# An antibody Fv against a Bacteroidota DUF4286 domain-containing protein

Target sequence: MIIYNVTIKVDWSIAEDWEKWMKEEYIPELLETGCFDKHQLVRLLQVDETEGPTYATQYYAPTLTKYDHYLQYYAPALRKKVTEKWGQKYVDFRTLMQVVE

Starting heavy and light chains, each numbered sequentially: VH: DVQLQESGPSLVKPSQTLSLTCSVTGDSIDVGGWSWIRKFPGNRLEYMGYVNEFGYTLYNPSLKSRISITRDTSKNQYYLDLNSVTTEDTATYYCANAVLEYWGQGTLVTVSA VL: DIVLTQSPATLSVTPGNSVSLSCRASQSISNDLHWYQQKSHESPRLLIKYASQRLSGIPSRFRGRGRGTRFRLSINSVETEDFGMYFCQQSYDDLFTFGGGTKLEIK

The predicted pose of the binder on its target:
Amino acid sequence: MIIYNVTIKVDWSIAEDWEKWMKEEYIPELLETGCFDKHQLVRLLQVDETEGPTYATQYYAPTLTKYDHYLQYYAPALRKKVTEKWGQKYVDFRTLMQVVE
Amino acid sequence: DVQLQESGPSLVKPSQTLSLTCSVTGDSIDVGGWSWIRKFPGNRLEYMGYVNEFGYTLYNPSLKSRISITRDTSKNQYYLDLNSVTTEDTATYYCANAVLEYWGQGTLVTVSA
Amino acid sequence: DIVLTQSPATLSVTPGNSVSLSCRASQSISNDLHWYQQKSHESPRLLIKYASQRLSGIPSRFRGRGRGTRFRLSINSVETEDFGMYFCQQSYDDLFTFGGGTKLEIK
């Protein structure tokens, strides 16, 4: 089981709209690719929020191959939607994790 | 359009290290995963392994002690090192993306004294 | 390792006739089976992904079927450009394996 984790700090100016858009549009579309079986969206606590809140979205894939399939066939279009909608009002960081238990 | 091109020696002596380079154009190797495959005489294909955008590697267990796959994102290249080769490593070597949709032309490497 | 067994090893056909190539997996691999063509002096070309999904630019005479352990590639009305090697490959686990290949040759 692989976790594709995206940590993202969003400007306060977009935070409410971004969270709604994630829940209602972006995450459903990403899950429709069939590459990930489940997700969770969390907000990081006890971090510097001067410039905005920080969230993590975790997507669970059964294998590395499903993650690689997502990257090859779906990620470019989905990432483009993020940059086109929110511009420079966020920063993100990606990690890939394996479930060990 | 993504294009991959293998380069390196065509002849390697037994016990030496086979070192190949894959040059990628039309896409960045700092996204996704990048693979090595070989085809033996007699048309048997063997997946050798890959490296992904996080530097994670997966290797065929039959090669695990001898294989290293690395990358240099500043040159948009990734590399195969296969240590302690024997004549049984004579094959055509291919680089490819992680889902094996885009392949290089292949390079024949002969291991001979 | 997941073993893929292709049959027949060689298939001789007159252009215009139809053929079917077999790939059998040693365990269920769902639909995680892909078909490649390799002509002389060329790299492998992905024809069909996930058992039945033809890639863009692949002629409709190529059709893939199957799920689980039994997979087939059909070529309706074989053309002279279709002769060469055909390989199946599984991606059910992260250690990919290939079938031994089927050589499609002119009768």
């Amino acid at each position: 089981m692989i976790i594709y984790n995206v940590t993202i700090k969003v400007d306060w100016s977009i935070a409410e709209d971004w969270e709604k858009w994630m829940k209602e549009e972006y995450i459903p579309e990403l899950l429709e690719t069939g590459c990930f079986d489940k997700h969770q969206l969390v907000r990081l606590l006890q971090v510097d929020e001067t410039e905005g809140p920080t969230y993590a979205t975790q997507y669970y894939a059964p294998t590395l191959t499903k993650y690689d399939h997502y990257l090859q066939y779906y990620a470019p279009a989905l990432r483009k939607k993020v940059t086109e909608k929110w511009g420079q009002k966020y920063v993100d960081f990606r990690t890939l994790m394996q479930v060990v238990e | 359009d993504v294009q991959l091109q293998e380069s390196g020696p065509s002849l390697v002596k037994p016990s030496q290290t086979l070192s190949l380079t894959c040059s990628v154009t039309g896409d960045s190797i700092d996204v996704g995963g990048w693979s090595w495959i070989r085809k033996f005489p007699g048309n048997r294909l063997e997946y050798m392994g890959y490296v992904n955008e996080f530097g994670y590697t997966l290797y065929n267990p039959s090669l695990k002690s001898r294989i290293s796959i690395t990358r240099d994102t500043s040159k948009n290249q990734y590399y195969l090192d296969l240590n302690s080769v024997t004549t049984e490593d004579t094959a055509t070597y291919y680089c490819a993306n992680a889902v094996l949709e885009y392949w290089g032309q292949g390079t024949l490497v002969t291991v001979s004294a | 390792d997941i073993v893929l067994t292709q049959s027949p090893a060689t298939l001789s056909v007159t252009p215009g006739n139809s053929v079917s190539l077999s790939c059998r997996a040693s365990q269920s691999i769902s639909n995680d089976l892909h078909w490649y063509q390799q002509k002389s002096h060329e790299s492998p070309r992905l024809l069909i992904k996930y058992a039945s999904q033809r890639l863009s630019g692949i002629p409709s005479r190529f059709r893939g079927r199957g799920r689980g352990t039994r997979f087939r590639l059909s070529i309706n009305s074989v053309e002279t450009e279709d002769f060469g090697m055909y390989f199946c490959q599984q991606s059910y686990d992260d250690l990919f394996t290939f079938g031994g290949g089927t050589k499609l040759e002119i009768k």

All structures and binding changes described here come from computer prediction, with none measured in the lab.

## The heavy loops and the target helix

The first trial, heavy Gly33Pro, is predicted to underperform the starting design by a wide margin. Gly33, in CDR-H1, only grazes target Asp68, yet with proline the model cannot place the antibody reliably. Proline adds bulk and restricts the backbone, and this spot may tolerate neither. The starting design remains the current lead.

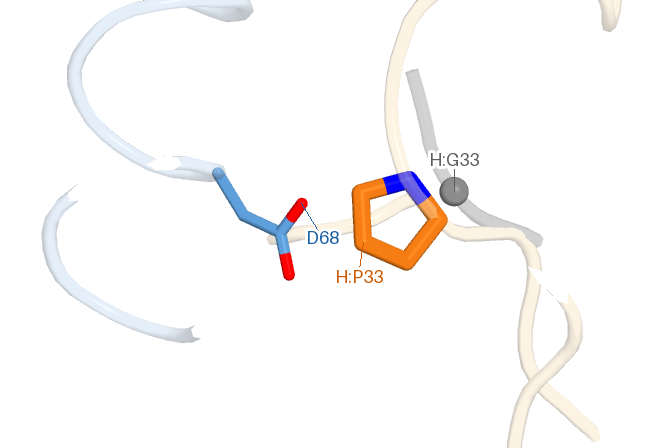
Heavy Gly33Pro, laid onto the earlier design's pose beside target Asp68, with the old side chain gray, the new one orange and target residues blue. Each close-up shows one of several predicted models, with close polar atoms joined by dashes; only those that persist from model to model count as bonds in the text.

The model suggests that heavy Glu101Leu raises affinity. In CDR-H3, Glu101 hydrogen-bonds to target Tyr73 and rests against it. Leucine gives up the bond but packs against both Gln72 and Tyr73 on the target helix. Elsewhere, heavy Tyr50 loses its packing with target Asp68, and heavy Phe54 with target Arg94. A nonpolar side chain may suit this patch because it covers the surface without the cost of stripping water from a charge. This variant becomes the current lead.

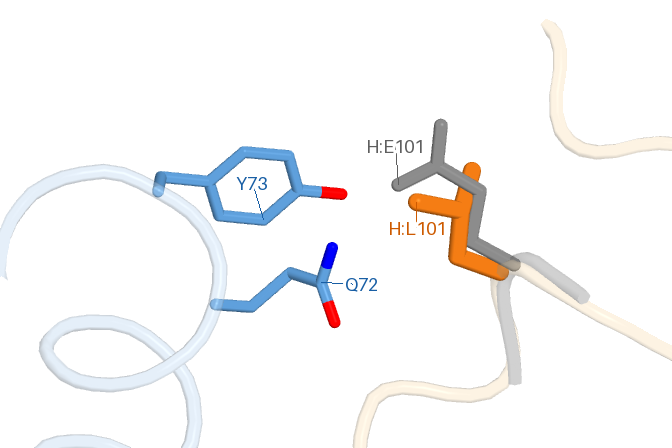
Heavy Glu101Leu beside target Gln72 and Tyr73.

Heavy Glu53Gly/Leu101Met gives a large predicted loss in affinity. In CDR-H2, Glu53 now only brushes target Tyr67 and Leu71, and glycine makes no lasting contact. Methionine keeps leucine's packing partners, while light Asp94 loses its packing and backbone hydrogen bond with target Leu64. Either change could be responsible, and both are dropped.

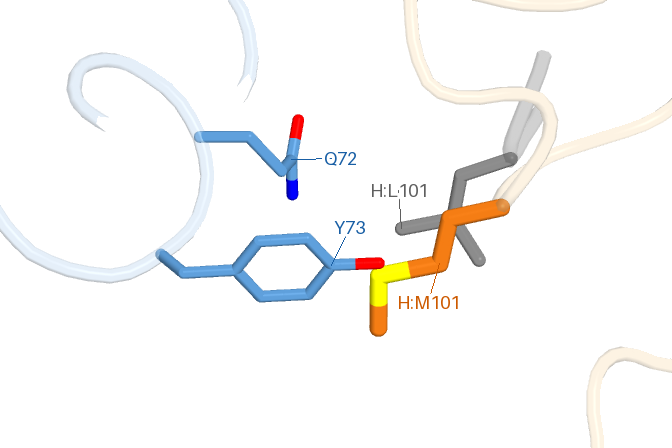
Heavy Leu101Met beside target Gln72 and Tyr73.

Heavy Leu101Gly is expected to fall far short of the current lead. Removing the side chain that covers target Gln72 and Tyr73 leaves no dependable binding pose. The position seems to need some bulk, either to fill the interface or to steady CDR-H3.

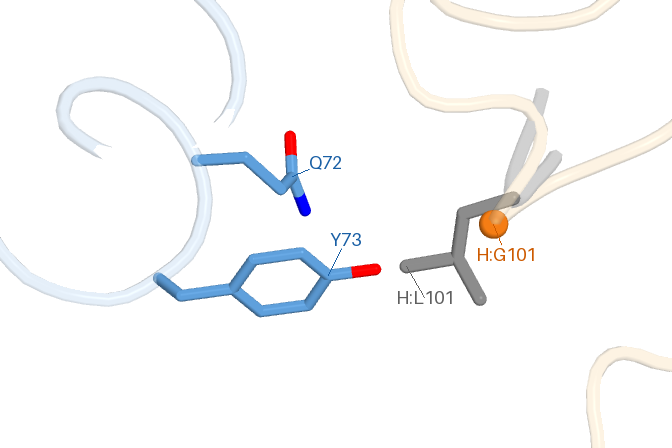
Heavy Leu101Gly beside target Gln72 and Tyr73.

According to the model, heavy Leu101Phe/Tyr102Phe leaves affinity much lower. Phe101 only skims target Gln72 and Tyr73, where leucine packs, and its CDR-H3 neighbour at 102 stays at the fringe of Gln72 with or without a hydroxyl. A rigid ring may fit poorly at 101, although the paired changes prevent a firm conclusion. Leu101 and Tyr102 stay.

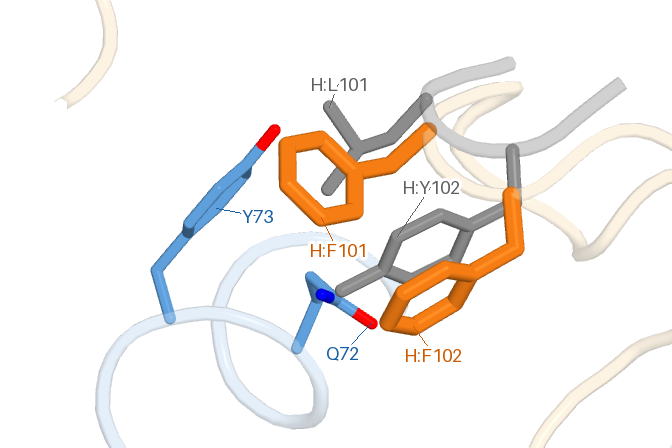
Heavy Leu101Phe/Tyr102Phe beside target Gln72 and Tyr73.

## Around the start of the helix

Light Asp94Tyr brings a steep computed loss in affinity. Asp94, in CDR-L3, packs against target Leu64 and hydrogen-bonds to the backbone of Leu64 and Thr65, as well as to the Thr65 side chain. With tyrosine, no reliable pose emerges. The first turn of a helix exposes backbone NH groups that a compact carboxylate can cap, a job for which a large aromatic ring is probably ill suited.

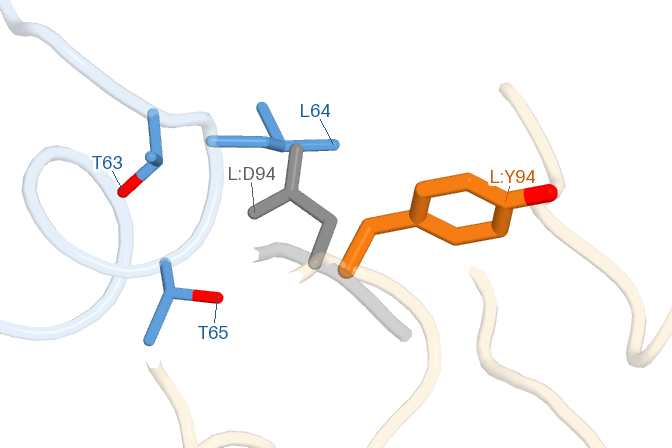
Light Asp94Tyr beside target Thr63, Leu64 and Thr65.

Heavy Tyr50Asn is predicted to underperform the current lead. The CDR-H2 tyrosine lies against target Leu64, whereas the shorter asparagine holds no steady contact. Heavy Tyr56 also loses its packing with Leu64, suggesting that the two rings support each other around this hydrophobic side chain. Tyr50 is retained.

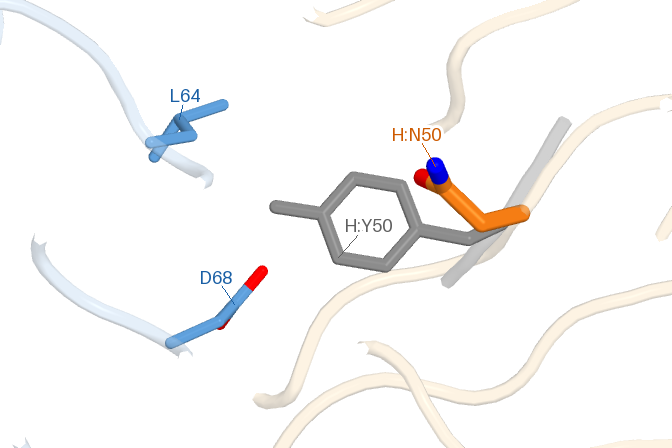
Heavy Tyr50Asn beside target Leu64 and Asp68.

The model suggests that heavy Gly33Pro, now tried on the lead carrying heavy Leu101, again leaves affinity far lower. Glycine's slight contact with target Asp68 gives way to an uncertain pose, so the CDR-H3 change does not make proline acceptable here.

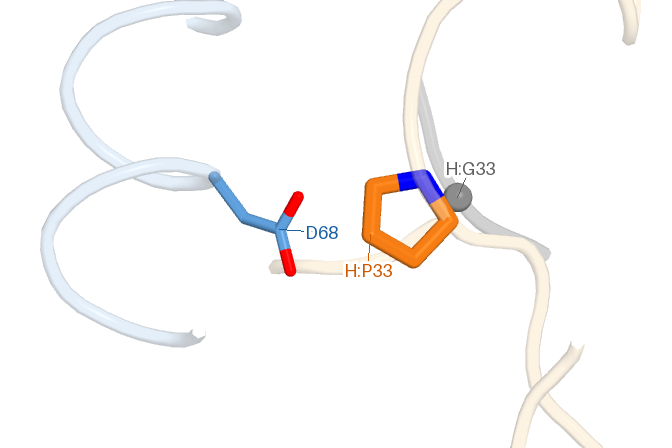
Heavy Gly33Pro, laid onto the earlier design's pose beside target Asp68.

Light Tyr92Val yields essentially no change in predicted affinity. Both side chains at this CDR-L3 position make only glancing contact with Thr63, in the target loop before the helix. The ring apparently contributes little, and the current lead keeps its tyrosine.

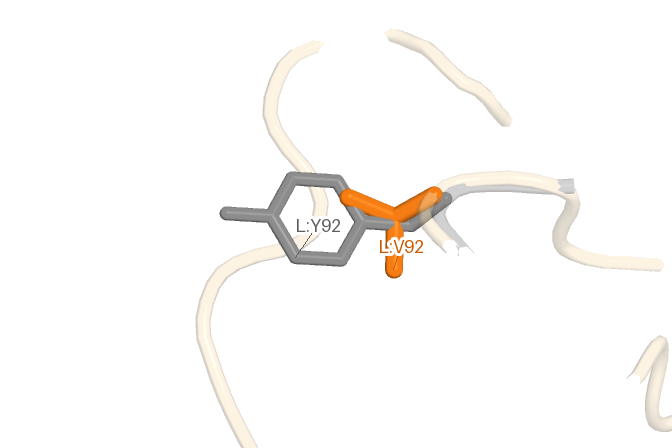
Light Tyr92Val, with no target residue close enough to be drawn.

## Along the face of the helix

Heavy Glu53Asp is predicted to outperform the current lead. Where glutamate merely brushes target Tyr67 and Leu71, aspartate hydrogen-bonds to Tyr67 and packs against it. Heavy Phe54 gains packing with Tyr67 and regains it with Arg94 on the target strand, while heavy Tyr50 again rests on target Asp68. Keeping the carboxylate but shortening its tether by one carbon seems to let CDR-H2 settle more closely. The current lead now carries heavy Asp53 and Leu101.

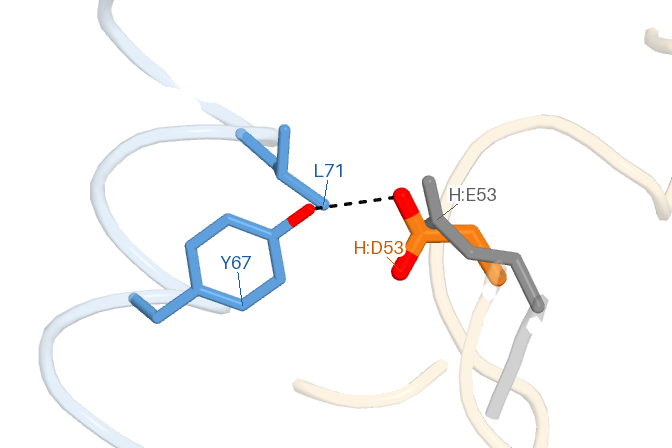
Heavy Glu53Asp beside target Tyr67 and Leu71.

In the model, heavy Asp53Asn leaves affinity much lower. The hydrogen bond and packing with target Tyr67 disappear, and heavy Phe54 loses its contacts with target Tyr67, Arg94 and Thr95. Asparagine is almost the same size as aspartate but is neutral and a weaker hydrogen-bond acceptor. Together with the glutamate result, this suggests that both charge and length matter, and Asp53 stays.

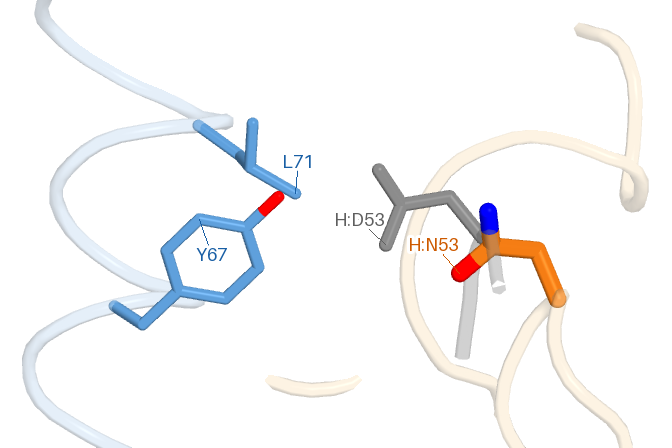
Heavy Asp53Asn beside target Tyr67 and Leu71.

Light Asp32Thr gives a predicted loss in affinity. Asp32, in CDR-L1, forms a salt bridge with target Lys66, while neutral threonine makes no lasting contact. Losing that charge pair is the likely cost, and the aspartate is kept.

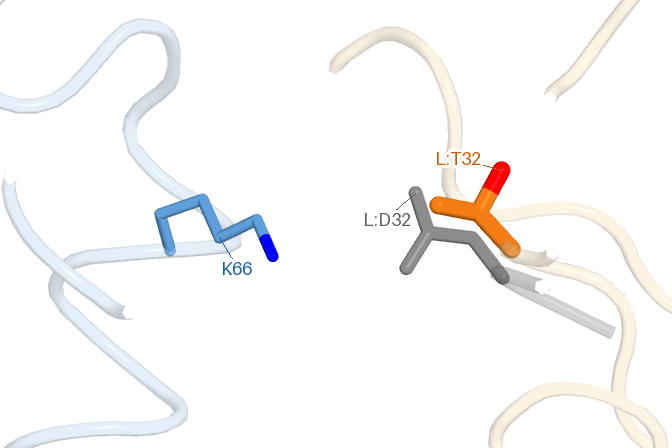
Light Asp32Thr beside target Lys66.

Light Asp94Met is expected to trail the current lead by a long way. In place of aspartate's hydrogen bonds to target Leu64 and Thr65, the model again finds no trustworthy pose. Methionine is slimmer and more flexible than tyrosine yet fares similarly, which points to the missing carboxylate as the shared problem.

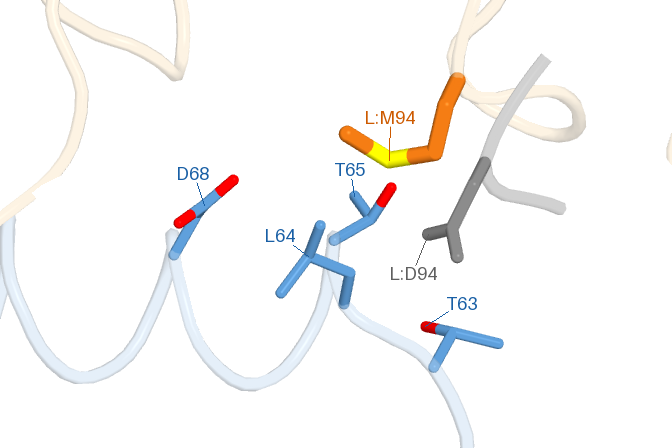
Light Asp94Met beside target Thr63, Leu64, Thr65 and Asp68.

## The margins of CDR-H2 and CDR-H3

The model suggests that heavy Tyr56Phe/Leu101Glu lowers affinity. In CDR-H2, Phe56 packs against target Leu64 just as tyrosine does. Glu101 restores its hydrogen bond and packing with target Tyr73, while leucine in the current lead only grazes Gln72 and Tyr73. The contacts therefore do not explain the loss. It agrees with the earlier preference for leucine, but the missing Tyr56 hydroxyl could also matter, and neither change is kept.

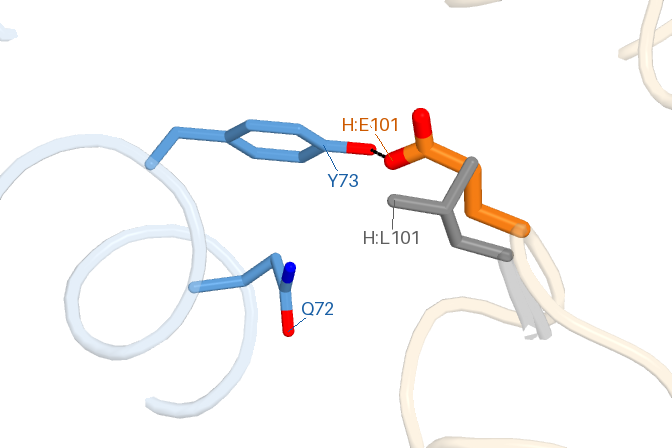
Heavy Leu101Glu beside target Gln72 and Tyr73.

Heavy Asn52Ser results in a computed loss in affinity. Asn52 lightly touches target Leu64 and Leu96, and serine has no steady partner. Heavy Tyr50 gains packing with Leu64, but heavy Phe54 loses it with target Tyr67. Asparagine may serve mainly to hold CDR-H2 in shape, and it remains in the lead.

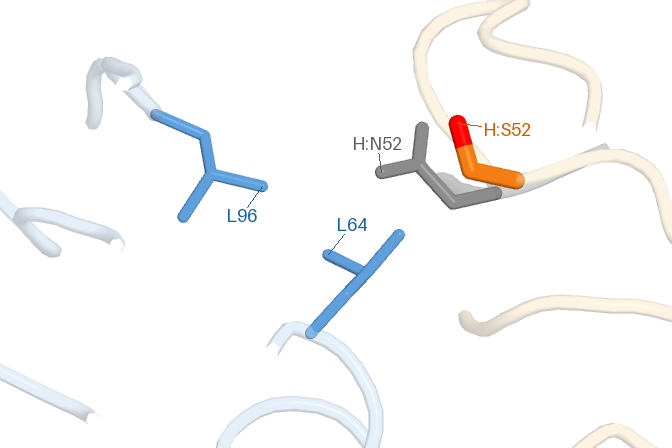
Heavy Asn52Ser beside target Leu64 and Leu96.

Heavy Tyr102Asn is predicted to underperform the current lead. Tyrosine's faint contact with target Gln72 vanishes, which seems too little to explain the result. The ring may help support the base of CDR-H3, and it is retained.

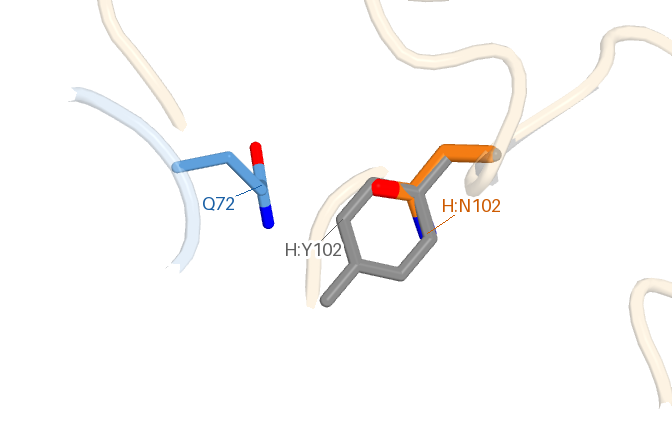
Heavy Tyr102Asn beside target Gln72.

## CDR-L3 near target Thr65

The model suggests that light Ser91Gly leaves affinity far lower. Serine only just reaches target Thr65, but glycine leaves the complex without a reliable pose. That small contact hardly accounts for the drop. Extra flexibility may instead unsettle the loop that presents light Asp94.

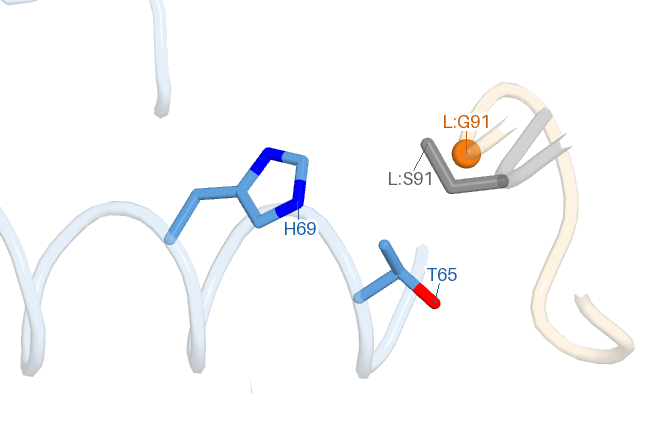
Light Ser91Gly beside target Thr65 and His69.

Light Ser91Asp/Asp93Thr gives a predicted gain in affinity. Asp91 packs against target Thr65 and adds a hydrogen bond to target His69, whose ring can donate one to a carboxylate. Position 93 stays at the edge of Thr65 with either side chain. The new contacts make Asp91 a plausible contributor, but neither change is tested alone, so the gain belongs to the pair. Both are carried forward.

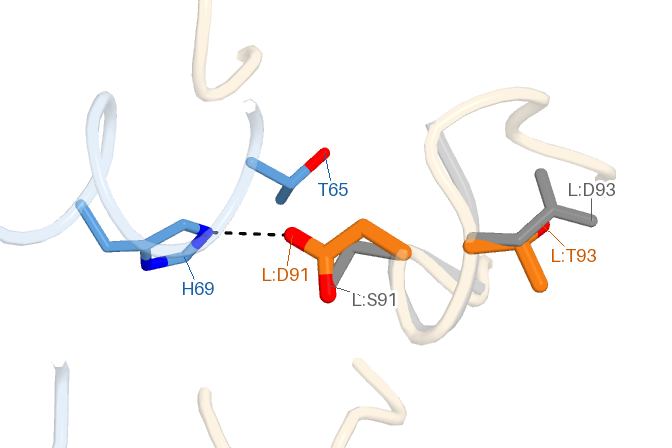
Light Ser91Asp/Asp93Thr beside target Thr65 and His69.

## What this target wants from a binder

The best design combines heavy Glu53Asp/Glu101Leu with light Ser91Asp/Asp93Thr. It is predicted to bind far better than the starting design, with a confidently modelled interface.

Final sequences: VH: DVQLQESGPSLVKPSQTLSLTCSVTGDSIDVGGWSWIRKFPGNRLEYMGYVNDFGYTLYNPSLKSRISITRDTSKNQYYLDLNSVTTEDTATYYCANAVLLYWGQGTLVTVSA VL: DIVLTQSPATLSVTPGNSVSLSCRASQSISNDLHWYQQKSHESPRLLIKYASQRLSGIPSRFRGRGRGTRFRLSINSVETEDFGMYFCQQDYTDLFTFGGGTKLEIK

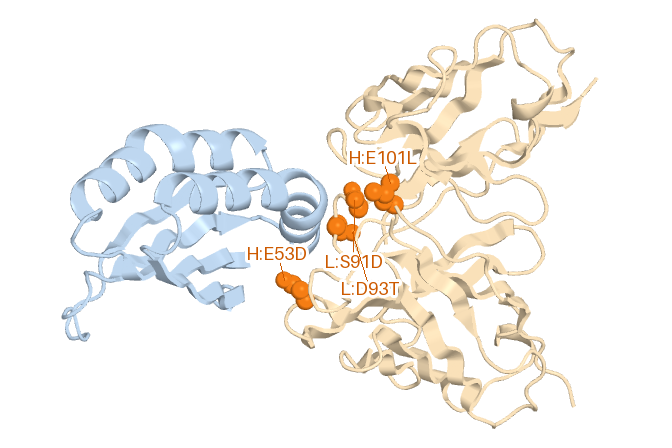
The whole final complex, with the target pale blue, the binder pale orange and side chains that differ from the start shown as orange spheres.

The predictions favor well-placed aspartates along the target helix. Light Asp94 caps its start at Leu64 and Thr65, light Asp32 pairs with Lys66, and heavy Asp53 hydrogen-bonds to Tyr67. Light Asp91, favored together with light Thr93, reaches target His69.

Aromatic and aliphatic side chains supply much of the remaining contact. Heavy Tyr50 engages target Asp68, heavy Tyr56 covers target Leu64, and heavy Phe54 bridges target Tyr67 and the strand from Arg94 to Leu96. At heavy 101, near target Gln72, leucine is preferred to glutamate or glycine. Heavy Asn97, Ala98 and Val99 and light Lys49, Tyr50 and Phe96 also contact the helix, though no trial tests them.

The predictions argue against neutral replacements at light 32, light 94 and heavy 53, and against shrinking heavy Tyr50. They also disfavor proline at heavy 33, glycine at light 91, and smaller side chains at heavy 52 and 102. Those residues barely meet the target, so a slight contact is no guarantee that a position is free to change.